Scientist: The surface our antibody Fv covers takes in a loop, a helix and neighbouring strands of Prp, the ribosomal processing cysteine protease of Bacillota.

The target sequence is: MIDITVMDGDKGYKSLKCAGHADYDEYGKDVVCSAVSMLVINTVNGIEKLTDTVLKVTNSNSKDGMLEVVFPNETGKDATLLIDSMILGIKNVIKQYGDGFVSLKIV

The starting Fv is: VH: EVQLVESGGVLVKPGGSLKLSCAASGFSFETHSMSWVRQTPEKRLEWVATIMSVGIITYYTDDVKGRFTVSRDNARNNLFLQMSHLRSEDTGIYYCSRSRSASYFQFWGRGTTLTVSS VL: DIQMTQSPTSLSVSVGETVTITCRISENVYNELAWYQQKEGKSPQLLVYAADELKDGVPSRFSGSGSGTQYSLKINSLQSEDFGNYYCQHYEDFPFTFGGGTKVEIK

Here is the predicted structure of the unmutated complex.
């Protein structure tokens, strides 16, 4: 199970957390992990390189499948759109592979 | 201190037109999706329309498509609902609501009442 | 359209009793389900989102549960201010739909 949590705020998003591993069969495991990893990493890199939103990586551990990013000033307009795009992509992965492999929570 | 104040609801004859407004404050309007939700006289809640933060992408419930247009002014923190060809079934209390990424309705205004009657 | 069946339609209960309201849904909504409370003459207010997350400021006697196609709202030790109407709503994809409502009134 890969658990993705996005924390919402009054200006923009406050944080993004991705934790865990997909328990798909041996041939499908790489597809789910790759799809989720692409969506999350591309979004974080896009925010850092293409927007003026400040971010900090507060936890990163590839062994445990952990990534935690905080936005101390919350996301601005452009970074919020990038996270909304990531959320759309993750919802499509959940629909394609079922909710037993990936969960998404916006809190 | 999120505040949503709807206005513009009145009595209108069938076939008429009306524009509802919602003034928003206490949050970054330009980063949120905004929605209109109505409550019928029978107390049923019905989602009407949603407009995404950038103001180009809109969604409507089927029975208002082609008759209603949702819009927003991010510079002045206003949400609008332009309604035309009004029917008696459009009668209800219209709420403005803040949401994130086209999701649940986080905050609701006080509502404005539309009555469509001959 | 996703059909939402809310039960019971009404409840007559005393202060201090425990109430459970159920929302049955025609399709999996992947925990994208919210509960609202509407007191007489007031606007609806969000109680629960993501099936089981309490909005800040909502008393802990409220709880949401469920998954897939069946969800519940529970009110433990009901208080006099809890009388009113309760609605479930899915937000998995457009169009969003609401349950028909449950009126909770004093016995």
């Amino acid at each position: 199970m890969i658990d993705i949590t996005v924390m919402d705020g009054d200006k923009g998003y406050k944080s993004l957390k991705c934790a865990g591993h997909a328990d798909y069969d041996e041939y499908g495991k790489d597809v789910v992990c790759s799809a989720v990893s692409m969506l999350v990493i591309n979004t974080v890199n896009g925010i850092e390189k293409l927007t003026d939103t400040v971010l900090k990586v507060t936890n990163s551990n590839s062994k445990d499948g952990m990534l935690e990013v905080v936005f101390p000033n919350e996301t601005g307009k452009d970074a919020t759109l990038l996270i909304d795009s990531m959320i759309l992509g993750i919802k499509n992965v959940i629909k394609q592979y079922g909710d037993g492999f990936v969960s998404l929570k916006i809190v | 201190e999120v505040q949503l104040v709807e206005s513009g609801g009145v009595l209108v004859k069938p076939g008429g037109s009306l524009k509802l407004s919602c003034a928003a404050s206490g949050f970054s309007f330009e980063t949120h999706s905004m929605s209109w939700v109505r409550q019928t006289p029978e107390k049923r809640l019905e989602w009407v329309a949603t407009i995404m933060s950038v103001g180009i992408i809109t969604y409507y419930t089927d029975d208002v498509k082609g008759r209603f247009t949702v819009s927003r002014d991010n510079a002045r923190n206003n949400l609008f609902l332009q309604m035309s060809h009004l029917r008696s079934e459009d009668t209800g209390i219209y709420y403005c609501s803040r949401s994130r990424s086209a999701s649940y309705f986080q905050f609701w205004g006080r509502g404005t009442t539309l009555t469509v009657s001959s | 359209d996703i059909q939402m069946t809310q039960s019971p339609t009404s409840l007559s209960v005393s202060v201090g009793e425990t109430v459970t309201i159920t929302c049955r849904i025609s399709e999996n909504v992947y925990n994208e389900l919210a509960w609202y409370q509407q007191k007489e003459g007031k606007s609806p207010q969000l109680l629960v989102y993501a099936a089981d997350e309490l909005k800040d400021g909502v008393p802990s006697r409220f709880s949401g549960s469920g998954s897939g196609t069946q969800y519940s709202l529970k009110i433990n030790s009901l208080q006099s201010e809890d009388f009113g109407n309760y609605y479930c709503q899915h937000y998995e994809d457009f169009p969003f739909t609401f349950g028909g409502g449950t009126k909770v009134e004093i016995k």

Colleague: Every structure and binding outcome we discuss comes from computation, not experiment. Numbering is sequential along each chain, and binder residues are marked VH or VL. Each design is made from the best so far, the incumbent, and compared with it.

Scientist: Suppose VH acquires leucine in place of Thr31, which hydrogen-bonds to the target's Lys11 backbone, and aspartate in place of Tyr104, which grazes target Ile106. Which way does binding move?

Colleague: Downward, by prediction. The leucine rests against target Lys77 without the hydrogen bond, the aspartate finds no steady partner, and VH Arg100 loses hold of target Gly12. Either substitution could be responsible.

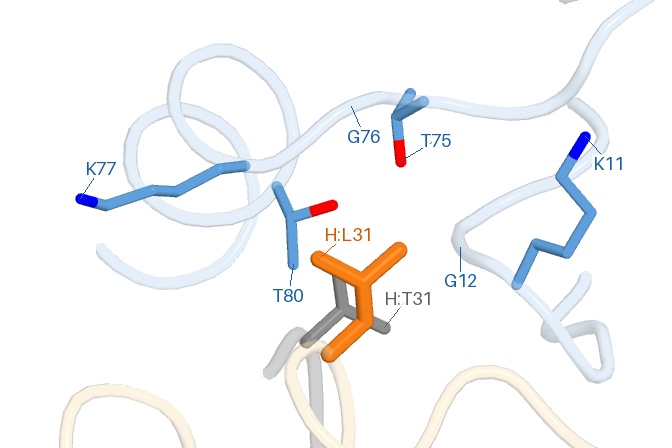
Leucine in place of VH Thr31 is shown near target Lys11, Lys77 and Thr80, with the old side chain gray, the new one orange and target residues blue. Here and below, any dashes link polar atoms that lie close in one sampled model; the text goes by what most predictions agree on, which may be fewer bonds.

Scientist: VL Glu53 lies against target Lys105 and Val107, forming a salt bridge with the lysine. Would you anticipate weaker binding with tyrosine in its place?

Colleague: No, comparable binding is expected. Tyrosine touches both residues, and VL Glu92 gains packing against target Lys95. Packing may offset the lost salt bridge, but a tie leaves the incumbent standing.

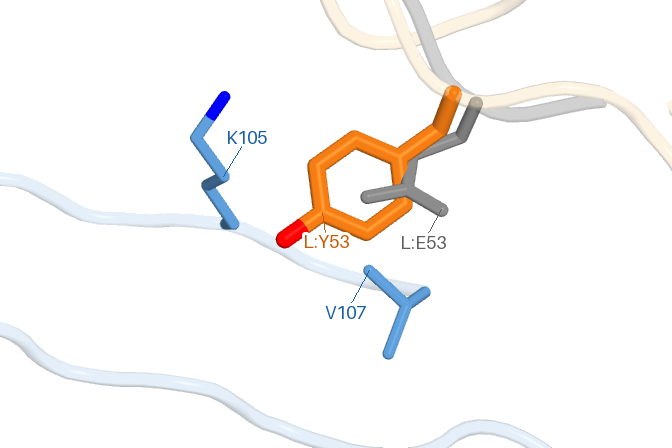
Tyrosine in place of VL Glu53 appears with target Lys105 and Val107.

Scientist: What's the effect of asparagine in place of VL Tyr30, which leans on target Ile94 and Asp99?

Colleague: Negative, as modelled. The complex has no reliable placement, so I can't describe new contacts. A small polar amide probably can't replace the ring's broad packing surface.

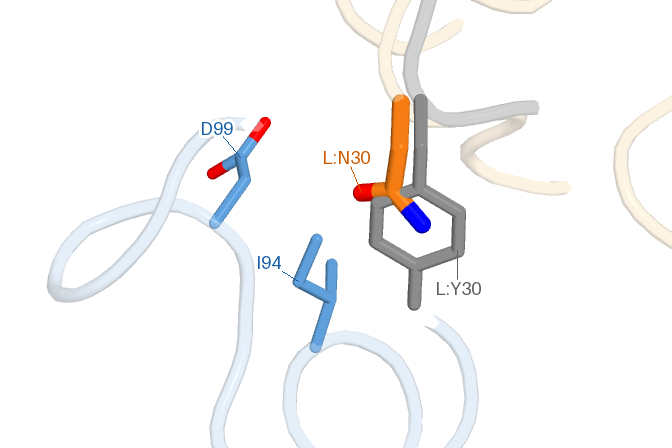
Asparagine in place of VL Tyr30 appears with target Ile94 and Asp99.

Scientist: How would you classify a VL with proline in place of Glu32 and glutamate in place of Asp52? The originals form salt bridges with target Lys91 and Lys105, respectively.

Colleague: Strongly affinity-reducing, in the prediction, with no trustworthy bound arrangement. Proline removes a charge and could distort CDR-L1, though I can't separate that from lengthening the other acid.

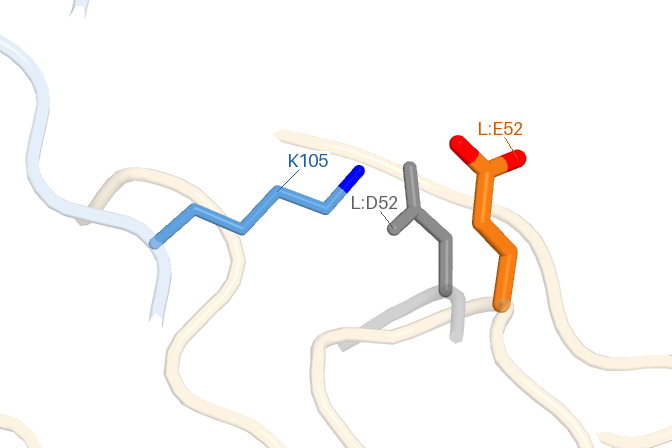
Glutamate in place of VL Asp52 appears with target Lys105.

Scientist: Take phenylalanine in place of VH Ser28 and tryptophan in place of VL Glu53. The serine touches target Lys11 and shares a backbone hydrogen bond with target Asp10; the glutamate meets target Lys105 and Val107. Is the effect positive, negative or null?

Colleague: Negative for predicted affinity. The pose is too uncertain to explain why, though two bulky rings may be hard to accommodate.

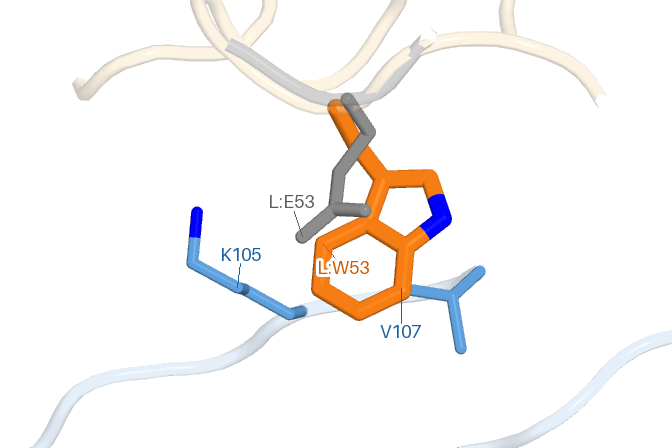
Tryptophan in place of VL Glu53 appears with target Lys105 and Val107.

Scientist: VH Thr31 bonds to the target's Lys11 backbone, and VL Asp93 pairs with target Lys95. Is serine in place of that threonine, with phenylalanine in place of that aspartate, an improvement?

Colleague: No, a large computed regression, without a dependable pose. Serine keeps a hydroxyl while phenylalanine gives up a salt bridge, so I suspect the latter, but neither is tested alone.

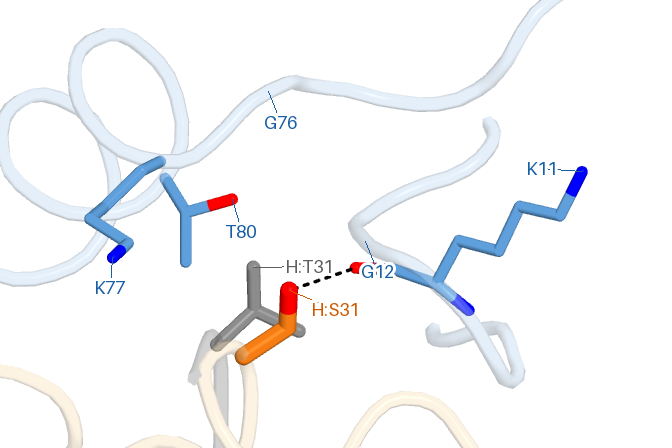
Serine in place of VH Thr31 appears with target Lys11, Lys77 and Thr80.

Scientist: Where does binding go with valine in place of VH Ser101 and leucine in place of VH Ala102? The serine only brushes target Tyr13, Asp84 and Ile87, and the alanine has no stable contact.

Colleague: Upward, the prediction says, and this becomes the incumbent. Valine settles against target Asp84, Ile87 and Leu88. Leucine meets target Leu88 and Lys91, with a backbone hydrogen bond to the lysine. VL Tyr30 and Glu32 also gain packing against target Lys95 and Lys91, respectively. Together, the larger nonpolar side chains probably bury a greasy stretch of helix that the small ones leave uncovered.

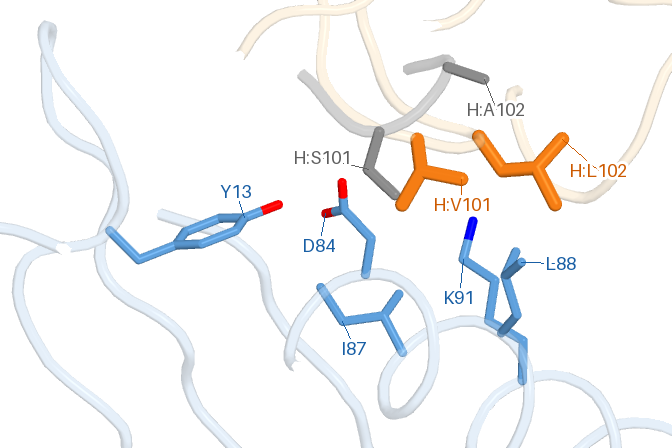
Valine in place of VH Ser101 and leucine in place of VH Ala102 appear with target Asp84, Ile87, Leu88 and Lys91.

Scientist: On that incumbent, consider leucine in place of VH Ser28, which contacts target Asp10 and Lys11, plus serine in place of VL Asp52, which pairs with target Lys105. Would you expect weaker binding?

Colleague: No, I expect about the same. Leucine keeps both contacts, plausibly because the hydrogen bond needs only its backbone. The new serine loses the salt bridge, which may be tolerable because VL Glu53 can also pair with that lysine.

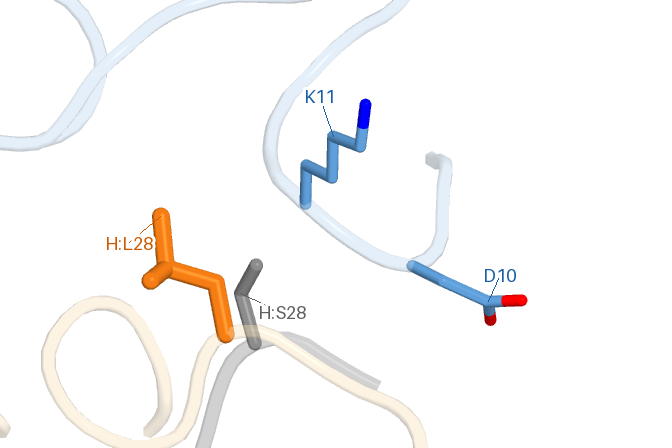
Leucine in place of VH Ser28 appears with target Asp10 and Lys11.

Scientist: What's your word for leucine in place of VH Gly26, which just skims target Asp10?

Colleague: Neutral, as computed. The leucine makes no lasting target contact, so its extra nonpolar surface apparently goes unused.

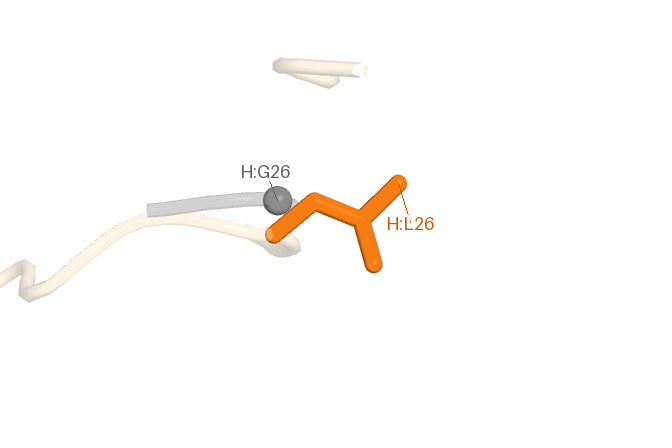
Leucine in place of VH Gly26 has no target residue close enough to be drawn.

Scientist: VH His32 now only grazes target Gly9 and Asp10. How do you classify phenylalanine in its place?

Colleague: Affinity-enhancing, by prediction, so it joins VH Val101 and Leu102 in the incumbent. Phenylalanine sits against target Asp10. The slightly larger, less polar ring probably fits this loop more snugly.

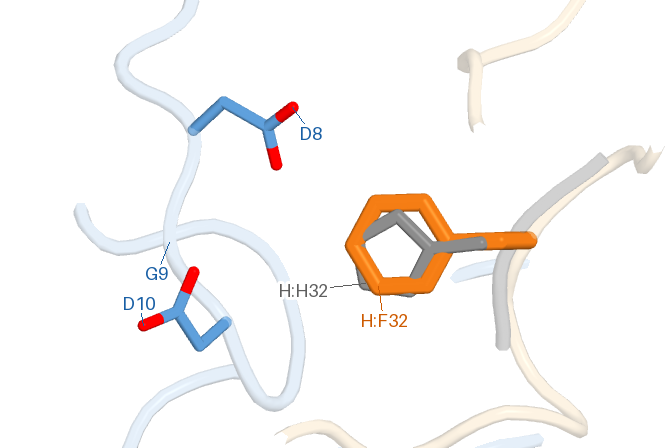
Phenylalanine in place of VH His32 appears with target Asp8, Gly9 and Asp10.

Scientist: Is threonine in place of VH Ser28, against target Asp10 and Lys11, positive, negative or null?

Colleague: Null for modelled affinity. The backbone bond and packing both persist, and the extra methyl seems to add nothing.

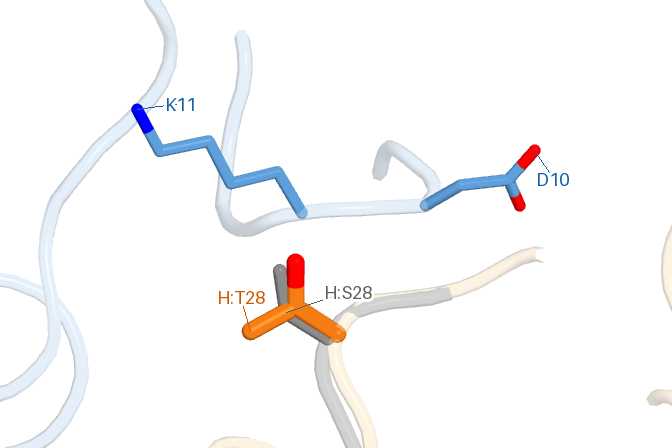
Threonine in place of VH Ser28 appears with target Asp10 and Lys11.

Scientist: VL Glu32 lies along target Lys91 and pairs with its charge. Does aspartate in its place improve binding?

Colleague: No, predicted binding is neither better nor worse. The shorter acid loses the packing but keeps the salt bridge, suggesting that charge matters more than length here.

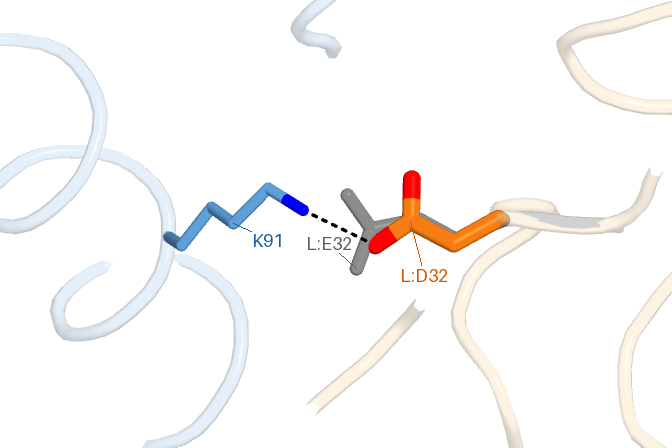
Aspartate in place of VL Glu32 appears with target Lys91.

Scientist: Suppose we combine threonine in place of VH Ser28, at target Asp10 and Lys11, with aspartate in place of VL Glu32, at target Lys91. Where does binding move?

Colleague: Probably nowhere; the prediction stays flat. Each makes the same contacts as it does alone, with no sign of cooperation, and neither is kept.

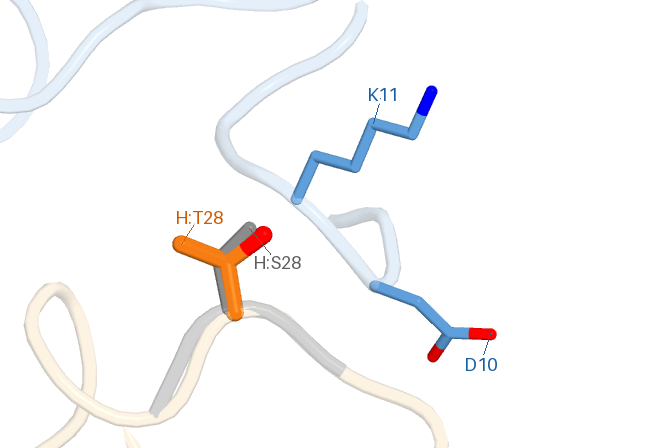
Threonine in place of VH Ser28 is drawn with target Asp10 and Lys11.

Scientist: VH Arg100 touches target Asp8, Gly12 and Tyr13, with a salt bridge to that aspartate and a hydrogen bond to the target's Gly9 backbone. Would you anticipate weaker binding with leucine in its place?

Colleague: Yes, weaker binding is predicted. Leucine still touches target Asp8 and Tyr13 but makes neither polar interaction. VH Phe32 gains contact with target Lys11, while VL Ala50 loses target Lys105. This acidic spot likely needs arginine's charge and hydrogen-bond donors as well as its bulk.

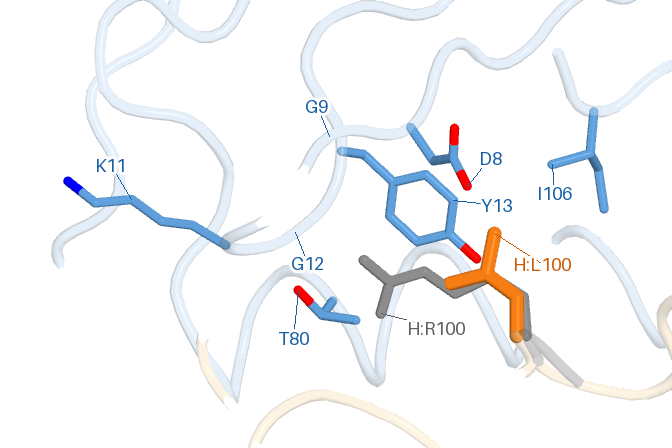
Leucine in place of VH Arg100 appears with target Asp8, Gly9, Gly12 and Tyr13.

Scientist: What about tyrosine in place of VH Phe32, which rests on target Asp10?

Colleague: Neutral, in the model. Tyrosine packs against target Asp8 instead, hydrogen-bonding to it and to the target's Gly9 backbone, and VH Arg100 gains contact with target Ile106. The new bonds may only repay the cost of stripping water from those polar groups. Phenylalanine stays.

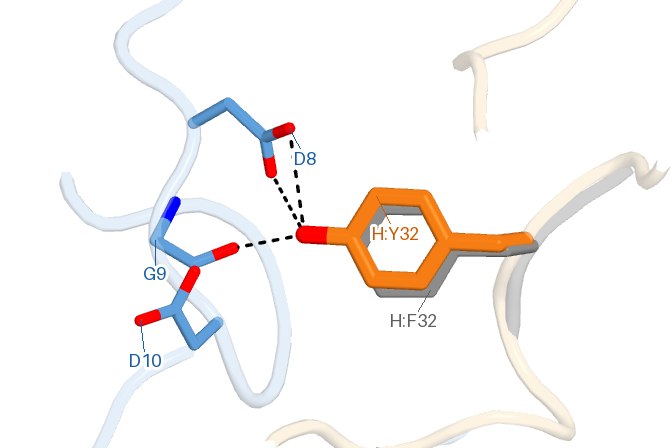
Tyrosine in place of VH Phe32 appears with target Asp8, Gly9 and Asp10.

Scientist: In the incumbent, VH Tyr104 hydrogen-bonds to the target's Ile106 backbone. How would you classify leucine in its place?

Colleague: Sharply affinity-reducing, as computed. Leucine holds no steady contact, VH Val101 loses target Ile87, and VH Leu102 loses its packing against target Lys91. Tyrosine may both anchor CDR-H3 and position its neighbours. The earlier design with aspartate here fits that reading, though it carries a second substitution.

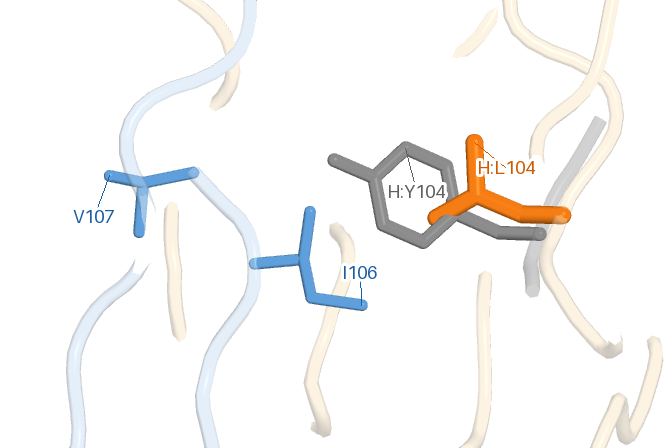
Leucine in place of VH Tyr104 appears with target Ile106 and Val107.

Scientist: Take histidine in place of VH Thr31 and glutamate in place of VL Ala50. The threonine bonds to the target's Lys11 backbone and touches target Thr80; the alanine touches target Lys105. Positive, negative or null?

Colleague: Negative, by a wide predicted margin. Histidine bonds to the backbones of target Lys11 and Lys77, packing against both and target Gly76. Glutamate touches target Lys105 without a salt bridge, and VL Glu92 gains packing against target Lys95. However, the contact with target Thr80 goes, and VH Val101 loses target Ile87. Disturbed helix packing may contribute, but the contacts don't fully explain so large a drop.

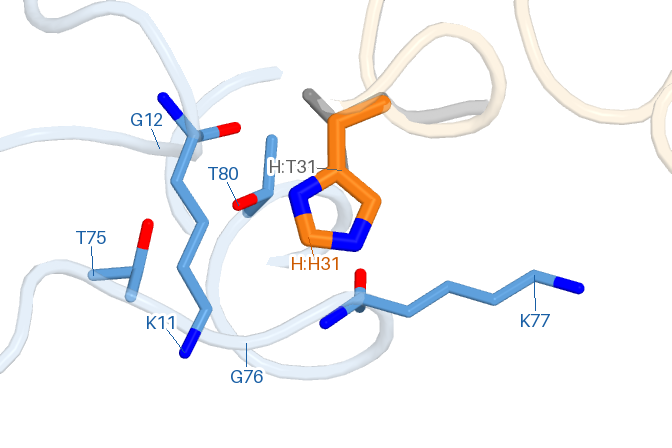
Histidine in place of VH Thr31 appears with target Lys11, Gly76, Lys77 and Thr80.

Scientist: VH Val101 and Leu102 together cover target Asp84, Ile87, Leu88 and Lys91. With VH Phe32 present, is serine in place of the valine, plus alanine in place of the leucine, an improvement?

Colleague: No, a large regression is predicted. Serine merely brushes target Tyr13 and Asp84, and alanine has no stable partner. VH Thr31, VL Tyr30 and VL Ala50 each lose a packing contact too, although VL Glu53 regains target Val107. The nonpolar pair seems to seat the wider interface, but their separate contributions remain unknown.

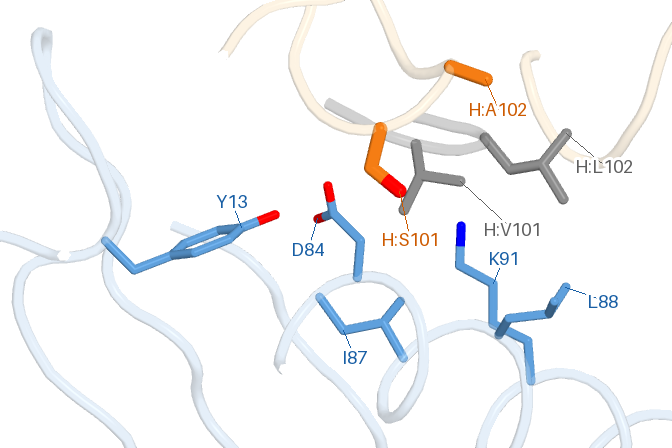
Serine in place of VH Val101 and alanine in place of VH Leu102 appear with target Tyr13, Asp84, Ile87, Leu88 and Lys91.

Scientist: Which design comes out best overall?

Colleague: The one whose VH has phenylalanine in place of His32, valine in place of Ser101 and leucine in place of Ala102, with VL unchanged. Its predicted binding is far better than the starting design's, with moderate confidence in the modelled interface.

Its sequence is: VH: EVQLVESGGVLVKPGGSLKLSCAASGFSFETFSMSWVRQTPEKRLEWVATIMSVGIITYYTDDVKGRFTVSRDNARNNLFLQMSHLRSEDTGIYYCSRSRVLSYFQFWGRGTTLTVSS VL: DIQMTQSPTSLSVSVGETVTITCRISENVYNELAWYQQKEGKSPQLLVYAADELKDGVPSRFSGSGSGTQYSLKINSLQSEDFGNYYCQHYEDFPFTFGGGTKVEIK

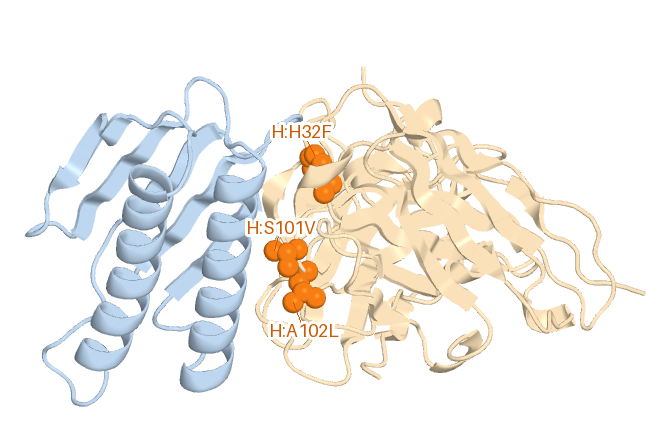
The whole final complex shows the target in pale blue and the binder in pale orange, with side chains that differ from the start as orange spheres.

Scientist: So what does this target want from a binder?

Colleague: The predictions favor nonpolar side chains at VH 101 and 102, covering the target helix around Ile87 and Leu88, with VH Tyr104 bonded to the target's Ile106 backbone. Around target Asp8 and Asp10, they favor arginine at VH 100 and phenylalanine or tyrosine at VH 32. VH Arg98 also pairs with target Asp10, though no substitution tests it. In VL, they favor keeping Tyr30 against target Ile94 and acids facing target Lys91, Lys95 and Lys105. Either acid serves at VL 32, and one of the two salt bridges to target Lys105 appears dispensable.

VH 26 and 28 offer no gain with the residues tried. Changes at VH Thr31, proline at VL 32, and bulky rings at VH 28 or VL 93 deserve caution, though all appear only in paired substitutions. The clearest things to avoid, by these predictions, are shrinking the helix-covering pair, swapping VL Tyr30 for a small polar residue, and putting leucine where VH Arg100 or Tyr104 makes specific polar bonds.